# Tuning a minibinder against a chytrid CN hydrolase domain

The target is a CN hydrolase domain-containing protein from Chytridiomycetes.

Target sequence: MAALVGARNFRLALVQLLVTASKETNLQNARRKILEASQNGANVVVLPECFNSPYGTKYFPEYAEKVPGGPSTTALSRMAQDANVWLIGGSIPELSVTDTTKYYNTCTIYSPTGELAATHRKL

Starting minibinder: MTALEFLKRILKNLKKMLKNNEFEDEFEKEEAKKTIKLAKEMIVELKEKMKKNGGDGDFDLDVD

Structure prediction before any mutation:
Amino acid sequence: MAALVGARNFRLALVQLLVTASKETNLQNARRKILEASQNGANVVVLPECFNSPYGTKYFPEYAEKVPGGPSTTALSRMAQDANVWLIGGSIPELSVTDTTKYYNTCTIYSPTGELAATHRKL
Amino acid sequence: MTALEFLKRILKNLKKMLKNNEFEDEFEKEEAKKTIKLAKEMIVELKEKMKKNGGDGDFDLDVD
């Protein structure tokens, strides 16, 4: 009863990000926005698709990362944990571990403990 | 909370916000629509994974 409304409220923030050519800058901007959303009461944060690369598949070879275990997924996991939010981490270019000539546009979801709860390779 | 349960709650919440026009601007509204599409795709994928692990023609693929 006591946790019915407060703990179950779904306070969602949809984040806008200006994507740059610098992964480090994009990650820093994402972190700032996620923490701001949490400070304003959000417990669910959503990043836009392609938040950490210029738009277009021609950029995938340069920007692709392992999922999980790459710098973006490692950083997003920490951001979800630090902000104590469920995080839909937008999408990033993924390098296939089974076929290094294949790239995916991959969405990740993180729990408030930083656990990678789901991945999805967009078509 | 599981990823499947989370995605179902995302979908329900965002659809309600669309119905009630609860977005600050058109950009936020478009991001919500993209997130709804993403959630639907991920729910289908997760349910199919559960079917492969436990189903053999059962209509209710989410039973534990």
């Amino acid at each position: 009863m006591a946790a019915l409304v407060g703990a179950r409220n779904f306070r969602l923030a949809l984040v806008q990000l200006l994507v740059t050519a610098s992964k480090e800058t994009n990650l820093q901007n994402a972190r700032r926005k996620i923490l701001e959303a949490s400070q304003n009461g959000a417990n669910v944060v959503v990043l836009p698709e392609c938040f950490n690369s210029p738009y277009g598949t021609k950029y995938f070879p340069e920007y692709a990362e392992k999922v999980p275990g790459g710098p973006s997924t490692t950083a997003l996991s920490r951001m979800a944990q630090d902000a104590n939010v469920w995080l839909i981490g937008g999408s990033i270019p993924e390098l296939s571990v089974t076929d290094t000539t294949k790239y995916y546009n991959t969405c990740t979801i993180y729990s408030p403990t930083g656990e990678l709860a789901a991945t999805h390779r967009k078509l | 909370m599981t990823a499947l349960e989370f995605l179902k709650r995302i979908l329900k919440n965002l659809k309600k916000m669309l119905k009630n026009n609860e977005f600050e601007d058109e950009f936020e509204k478009e991001e919500a629509k993209k997130t709804i599409k993403l959630a639907k795709e991920m729910i289908v994928e997760l349910k199919e994974k559960m079917k492969k692990n436990g189903g053999d023609g059962d209509f209710d693929l989410d039973v534990d």

All structures here are computed, as is every verdict on whether a mutation strengthens, weakens or preserves binding; nothing was measured.

## 1. What do N13H and L38V do together?

The binder's N13, in helix 1, rests against target F10, while L38, in helix 2, meets target C107 and H120. With both mutations, predicted binding is unchanged. H13 additionally reaches target L12, and V38 keeps C107 but trades H120 for K122. The starting design remains the current lead.

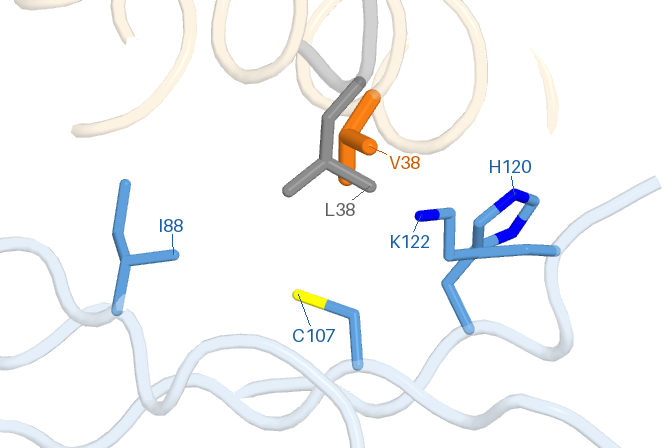
L38V near target C107, H120 and K122, with the old side chain gray, the new one orange and target residues blue. In every panel, a dashed line is a polar contact in that particular model; the text goes by what most predictions agree on, which may be fewer bonds.

## 2. How do M1W and R9Q fare?

At the binder's N-terminus, M1 touches target W86, and R9 in helix 1 lies against target F10. The double mutant is a poorer predicted binder. Both new residues keep those partners, but binder F6 loses target F10, and binder K34 loses its salt bridge to target E49. The pose may shift, though either mutation could be responsible.

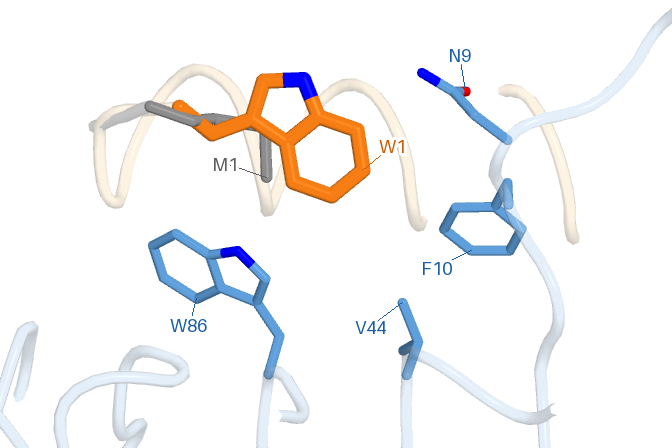
M1W beside target F10, V44 and W86.

## 3. What about R9K with L38Y?

These replace the binder residues facing target F10 (R9) and target C107 and H120 (L38). The predicted effect is negative. K9 only grazes F10, while Y38 leaves its old partners and hydrogen-bonds to target E49 and K122. The new bonds may not repay the lost packing, but the two mutations cannot be judged separately.

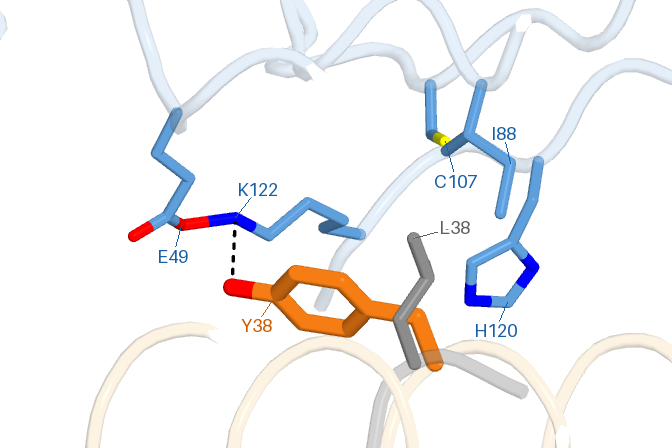
L38Y among target E49, C107, H120 and K122.

## 4. What happens with F27L and E31L?

Both sit in binder helix 2, where F27 leans on target Q16 and E31 just brushes target P48. The pair comes out ahead in the prediction and becomes the current lead.

L27 stays against Q16 and adds a hydrogen bond to it through the backbone. L31 settles among target L14, V46, L47 and P48. That nonpolar patch plausibly suits leucine better than a charged glutamate, although this round does not isolate either mutation.

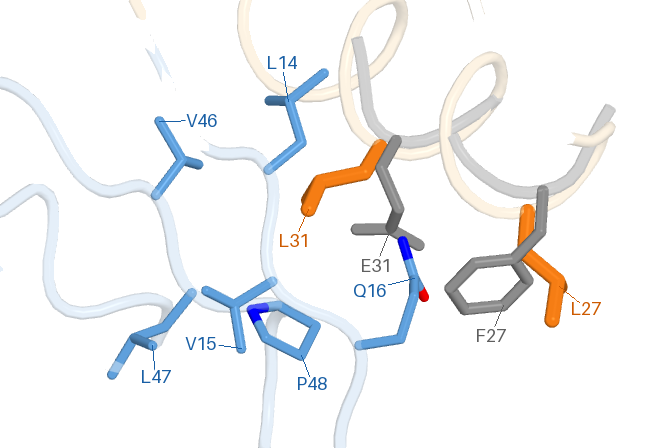
E31L and F27L with target L14, Q16, V46, L47 and P48.

## 5. How does L27Y compare?

The binder's L27 has both side-chain packing and a backbone hydrogen bond with target Q16. Tyrosine is predicted to be tolerated, with no gain, so leucine stays. Y27 keeps the packing without the hydrogen bond, suggesting that the bond contributes little.

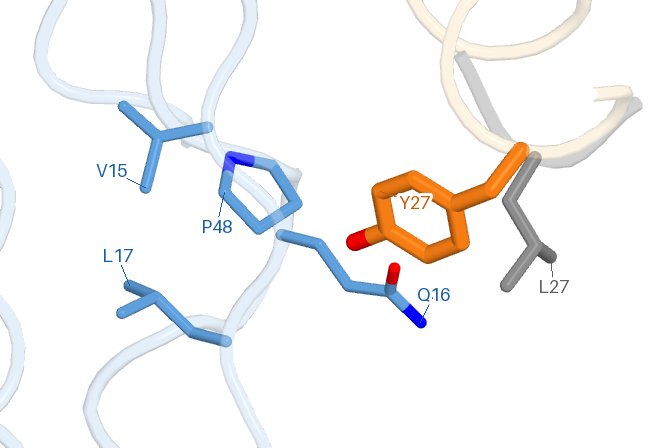
L27Y near target V15, Q16 and P48.

## 6. Does K51R make a difference?

K51, late in binder helix 2, makes no lasting contact with the target. Predicted binding stays level, and the mutation is not kept. Arginine finds no partner either, so the swap simply preserves a positive charge away from the interface.

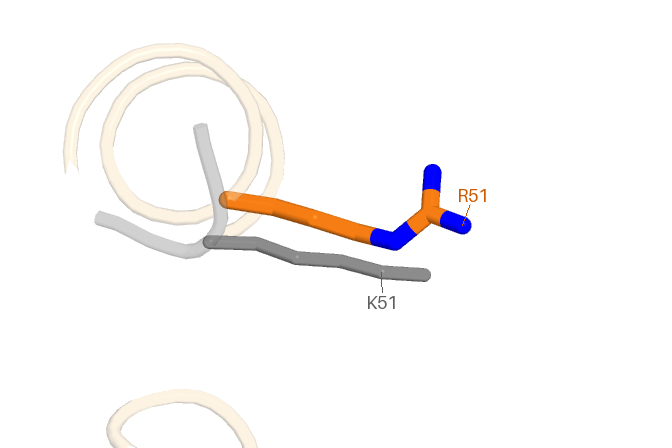
K51R, with no target residue close enough to be drawn.

## 7. What does M42N do?

M42, in binder helix 2, spreads across target I109, A118, T119 and H120. Predicted binding is sharply reduced, and methionine stays. N42 reaches only H120, while binder L31 loses target L47 and binder L38 slips off H120. A short, polar amide is probably a poor substitute for a long, nonpolar side chain on this stretch of strands.

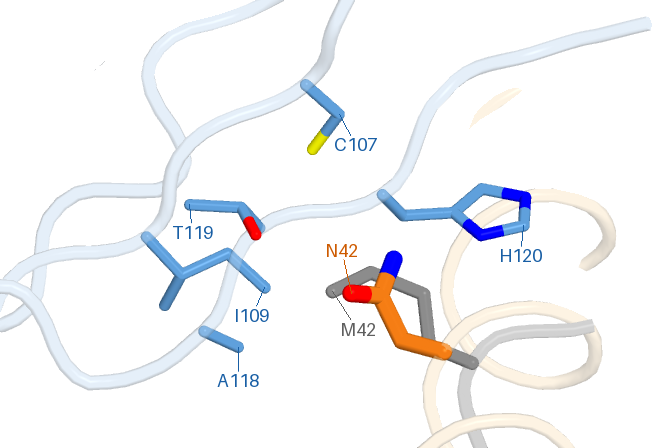
M42N facing target I109, A118, T119 and H120.

## 8. And L31V?

The binder's L31 occupies the patch formed by target L14, V46, L47 and P48. Valine comes out far behind in the prediction and is dropped. It retains only L14. Since both residues are hydrophobic, reach is the likely difference: valine is a carbon shorter and branches close to the backbone. This supports, without proving, a leading role for E31L in round 4.

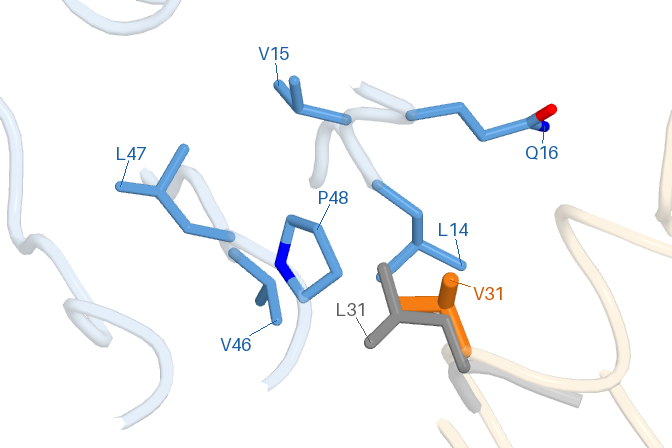
L31V with target L14, V46, L47 and P48.

## 9. How does E45Y play out?

E45, in binder helix 2, hydrogen-bonds to target H120. The mutant is a much poorer predicted binder, so glutamate remains. Y45 forms no stable contact with the target. A carboxylate is a good partner for a histidine ring, and the bulkier tyrosine apparently cannot place its hydroxyl to do the same job.

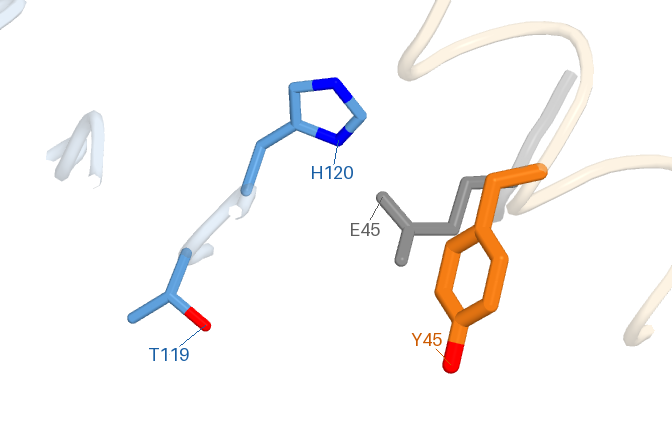
E45Y near target T119 and H120.

## 10. What comes of R9Y and L38I?

In the current lead, R9 touches target F10 and hydrogen-bonds to the backbone of target A7, while L38 contacts target C107 and H120. The predicted effect is neutral, and neither mutation is carried forward. Y9 preserves both of arginine's interactions and also leans on A7, which may be why it is accepted. I38, like valine earlier, holds C107 and exchanges H120 for K122.

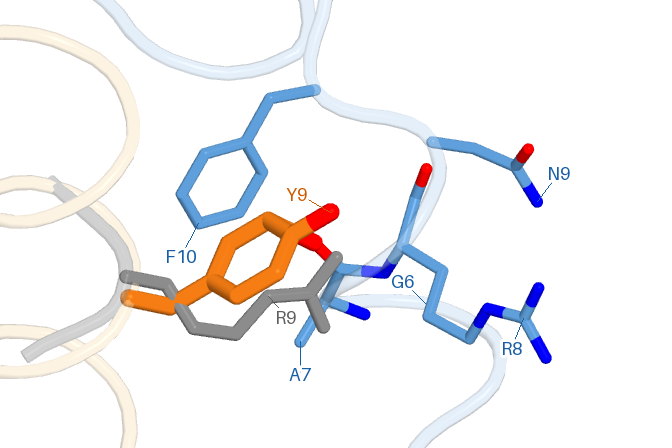
R9Y alongside target A7, R8 and F10.

## 11. What is the effect of T35L?

T35, in binder helix 2, sits against target V46. Leucine is predicted to be damaging and is set aside. It still meets V46, but contacts vanish elsewhere: binder I10 leaves target I88, binder L14 leaves target L12, and binder F23 leaves target L14. The larger side chain may prop the binder away from the strands.

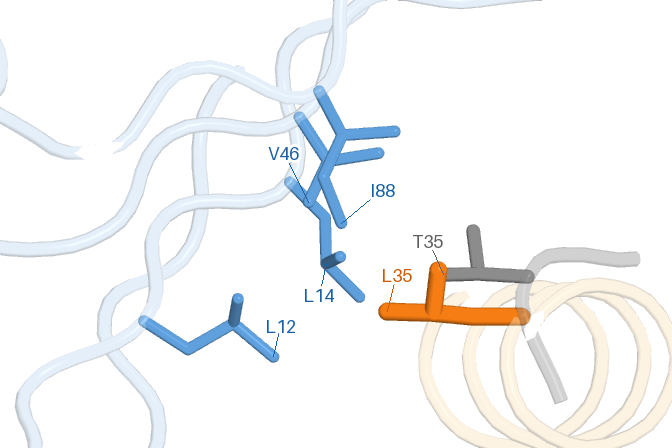
T35L near target L12, L14, V46 and I88.

## 12. How does M42H fare?

This again replaces the binder methionine covering target I109, A118, T119 and H120. The predicted effect is strongly negative, and M42 is retained.

H42 keeps all those neighbors and even hydrogen-bonds to the backbone of T119, though the binder's K34 loses its salt bridge to target E49. Local contacts alone do not explain the drop. Taken with M42N, it suggests that the site prefers a flexible, nonpolar side chain to a polar one.

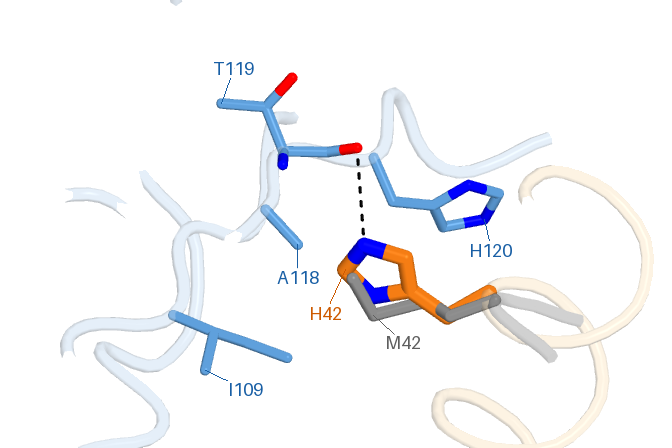
M42H against target I109, A118, T119 and H120.

## 13. What does L38S change?

The binder's L38 lies against target C107 and H120. With serine there, predicted binding is essentially unchanged, and the current lead stands. S38 merely skims H120 and K122, binder E41 gains packing with H120, and binder I10 loses target I88. Leucine's contacts here seem to be dispensable.

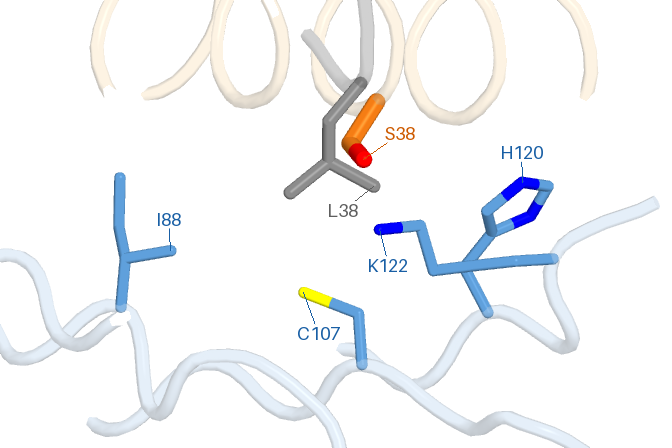
L38S near target C107, H120 and K122.

## 14. What about N13Q?

In binder helix 1, N13 touches target F10. Predicted binding is improved, and this design becomes the current lead.

Q13 contacts target N9 as well as F10, and hydrogen-bonds to the F10 backbone. Binder I10 moves from target I88 to target L12, which binder M17 now also touches. Glutamine's extra methylene probably lets the same amide group reach the backbone of the target's loop.

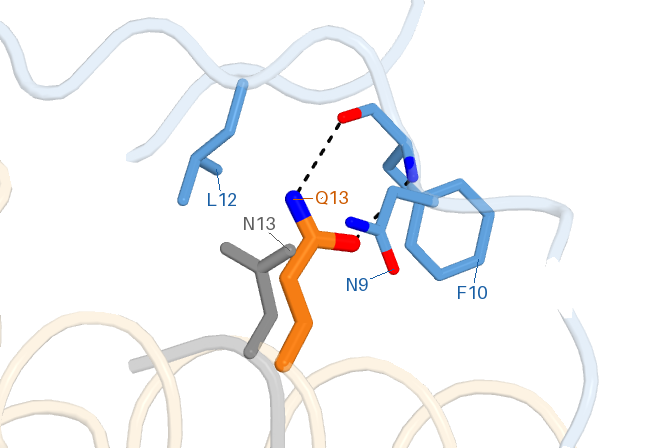
N13Q beside target N9, F10 and L12.

## 15. What do Q13N and E41K do together?

The binder's Q13 contacts target N9 and F10, with its hydrogen bond to the F10 backbone. E41, in helix 2, both touches and hydrogen-bonds to target H120. The combination comes out behind in the prediction and is discarded.

N13 makes only glancing contact with target F10 and L12, and K41 touches H120 without the hydrogen bond. Binder R9 also loses a hydrogen bond to the backbone of target R8, and binder K34 its salt bridge to target E49. Undoing round 14 could account for the decline, so the cost of E41K itself is uncertain.

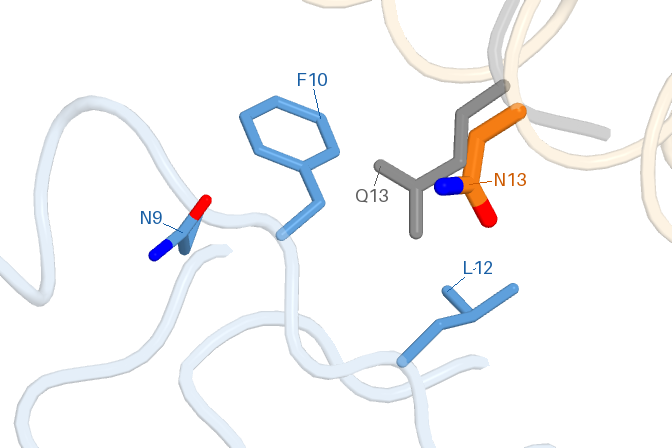
Q13N beside target N9, F10 and L12.

## 16. How does L27Y behave alongside Q13?

The binder's L27 still rests on target Q16, with the backbone hydrogen bond in place. Tyrosine leaves predicted binding about where it was, so L27 is kept. As in round 5, Y27 retains the packing and gives up the bond, again suggesting a permissive position.

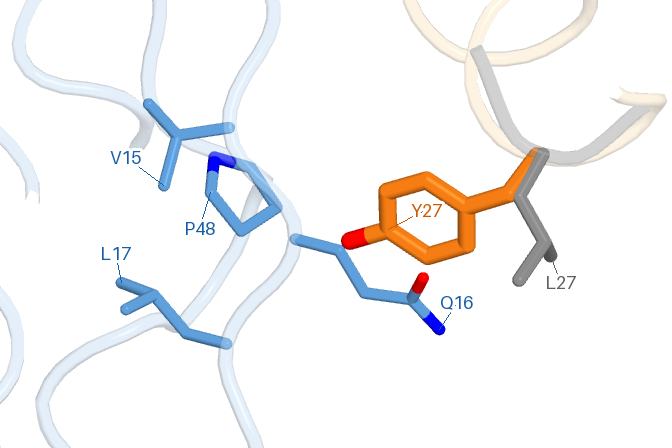
L27Y with target V15, Q16 and P48.

## What does this target want from a binder?

The best design overall comes from round 14 and carries N13Q, F27L and E31L. It is a far better predicted binder than the starting design, and its interface is modelled with confidence.

Final sequence: MTALEFLKRILKQLKKMLKNNEFEDELEKELAKKTIKLAKEMIVELKEKMKKNGGDGDFDLDVD

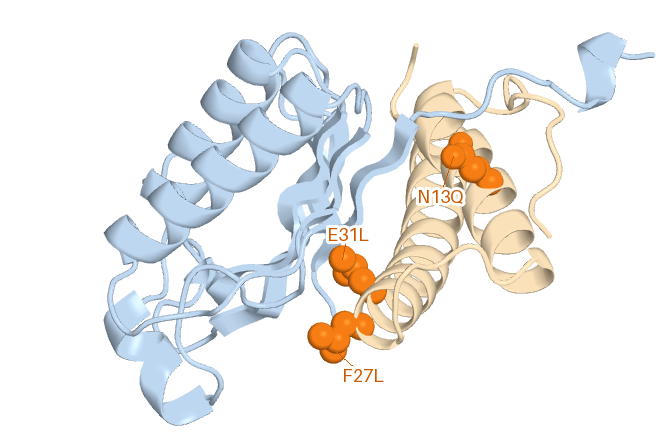
The final complex, with the target pale blue, the binder pale orange and the side chains that differ from the start as orange spheres.

The predictions favor well-fitted nonpolar side chains over the target's strands. That means leucine at binder position 31, long enough to span target L14, V46, L47 and P48, and methionine at 42, covering target I109 and A118 through H120. Between them, position 35 does better with threonine than with the larger leucine. Binder F6, L7, I10 and L14 add hydrophobic contacts from helix 1, but were never varied.

Polar groups are favored where they reach a specific partner: glutamine at binder position 13 for the backbone of target F10, and glutamate at 45 for target H120. The salt bridge from binder K34 to target E49 disappears in several poorer predicted binders, but was not tested directly. Binder positions 27 and 51 accept the swaps tried, and 38 accepts smaller or similarly sized residues.

The changes the predictions most clearly warn against are shortening the binder's L31, making M42 polar, replacing E45 with tyrosine and adding bulk at T35.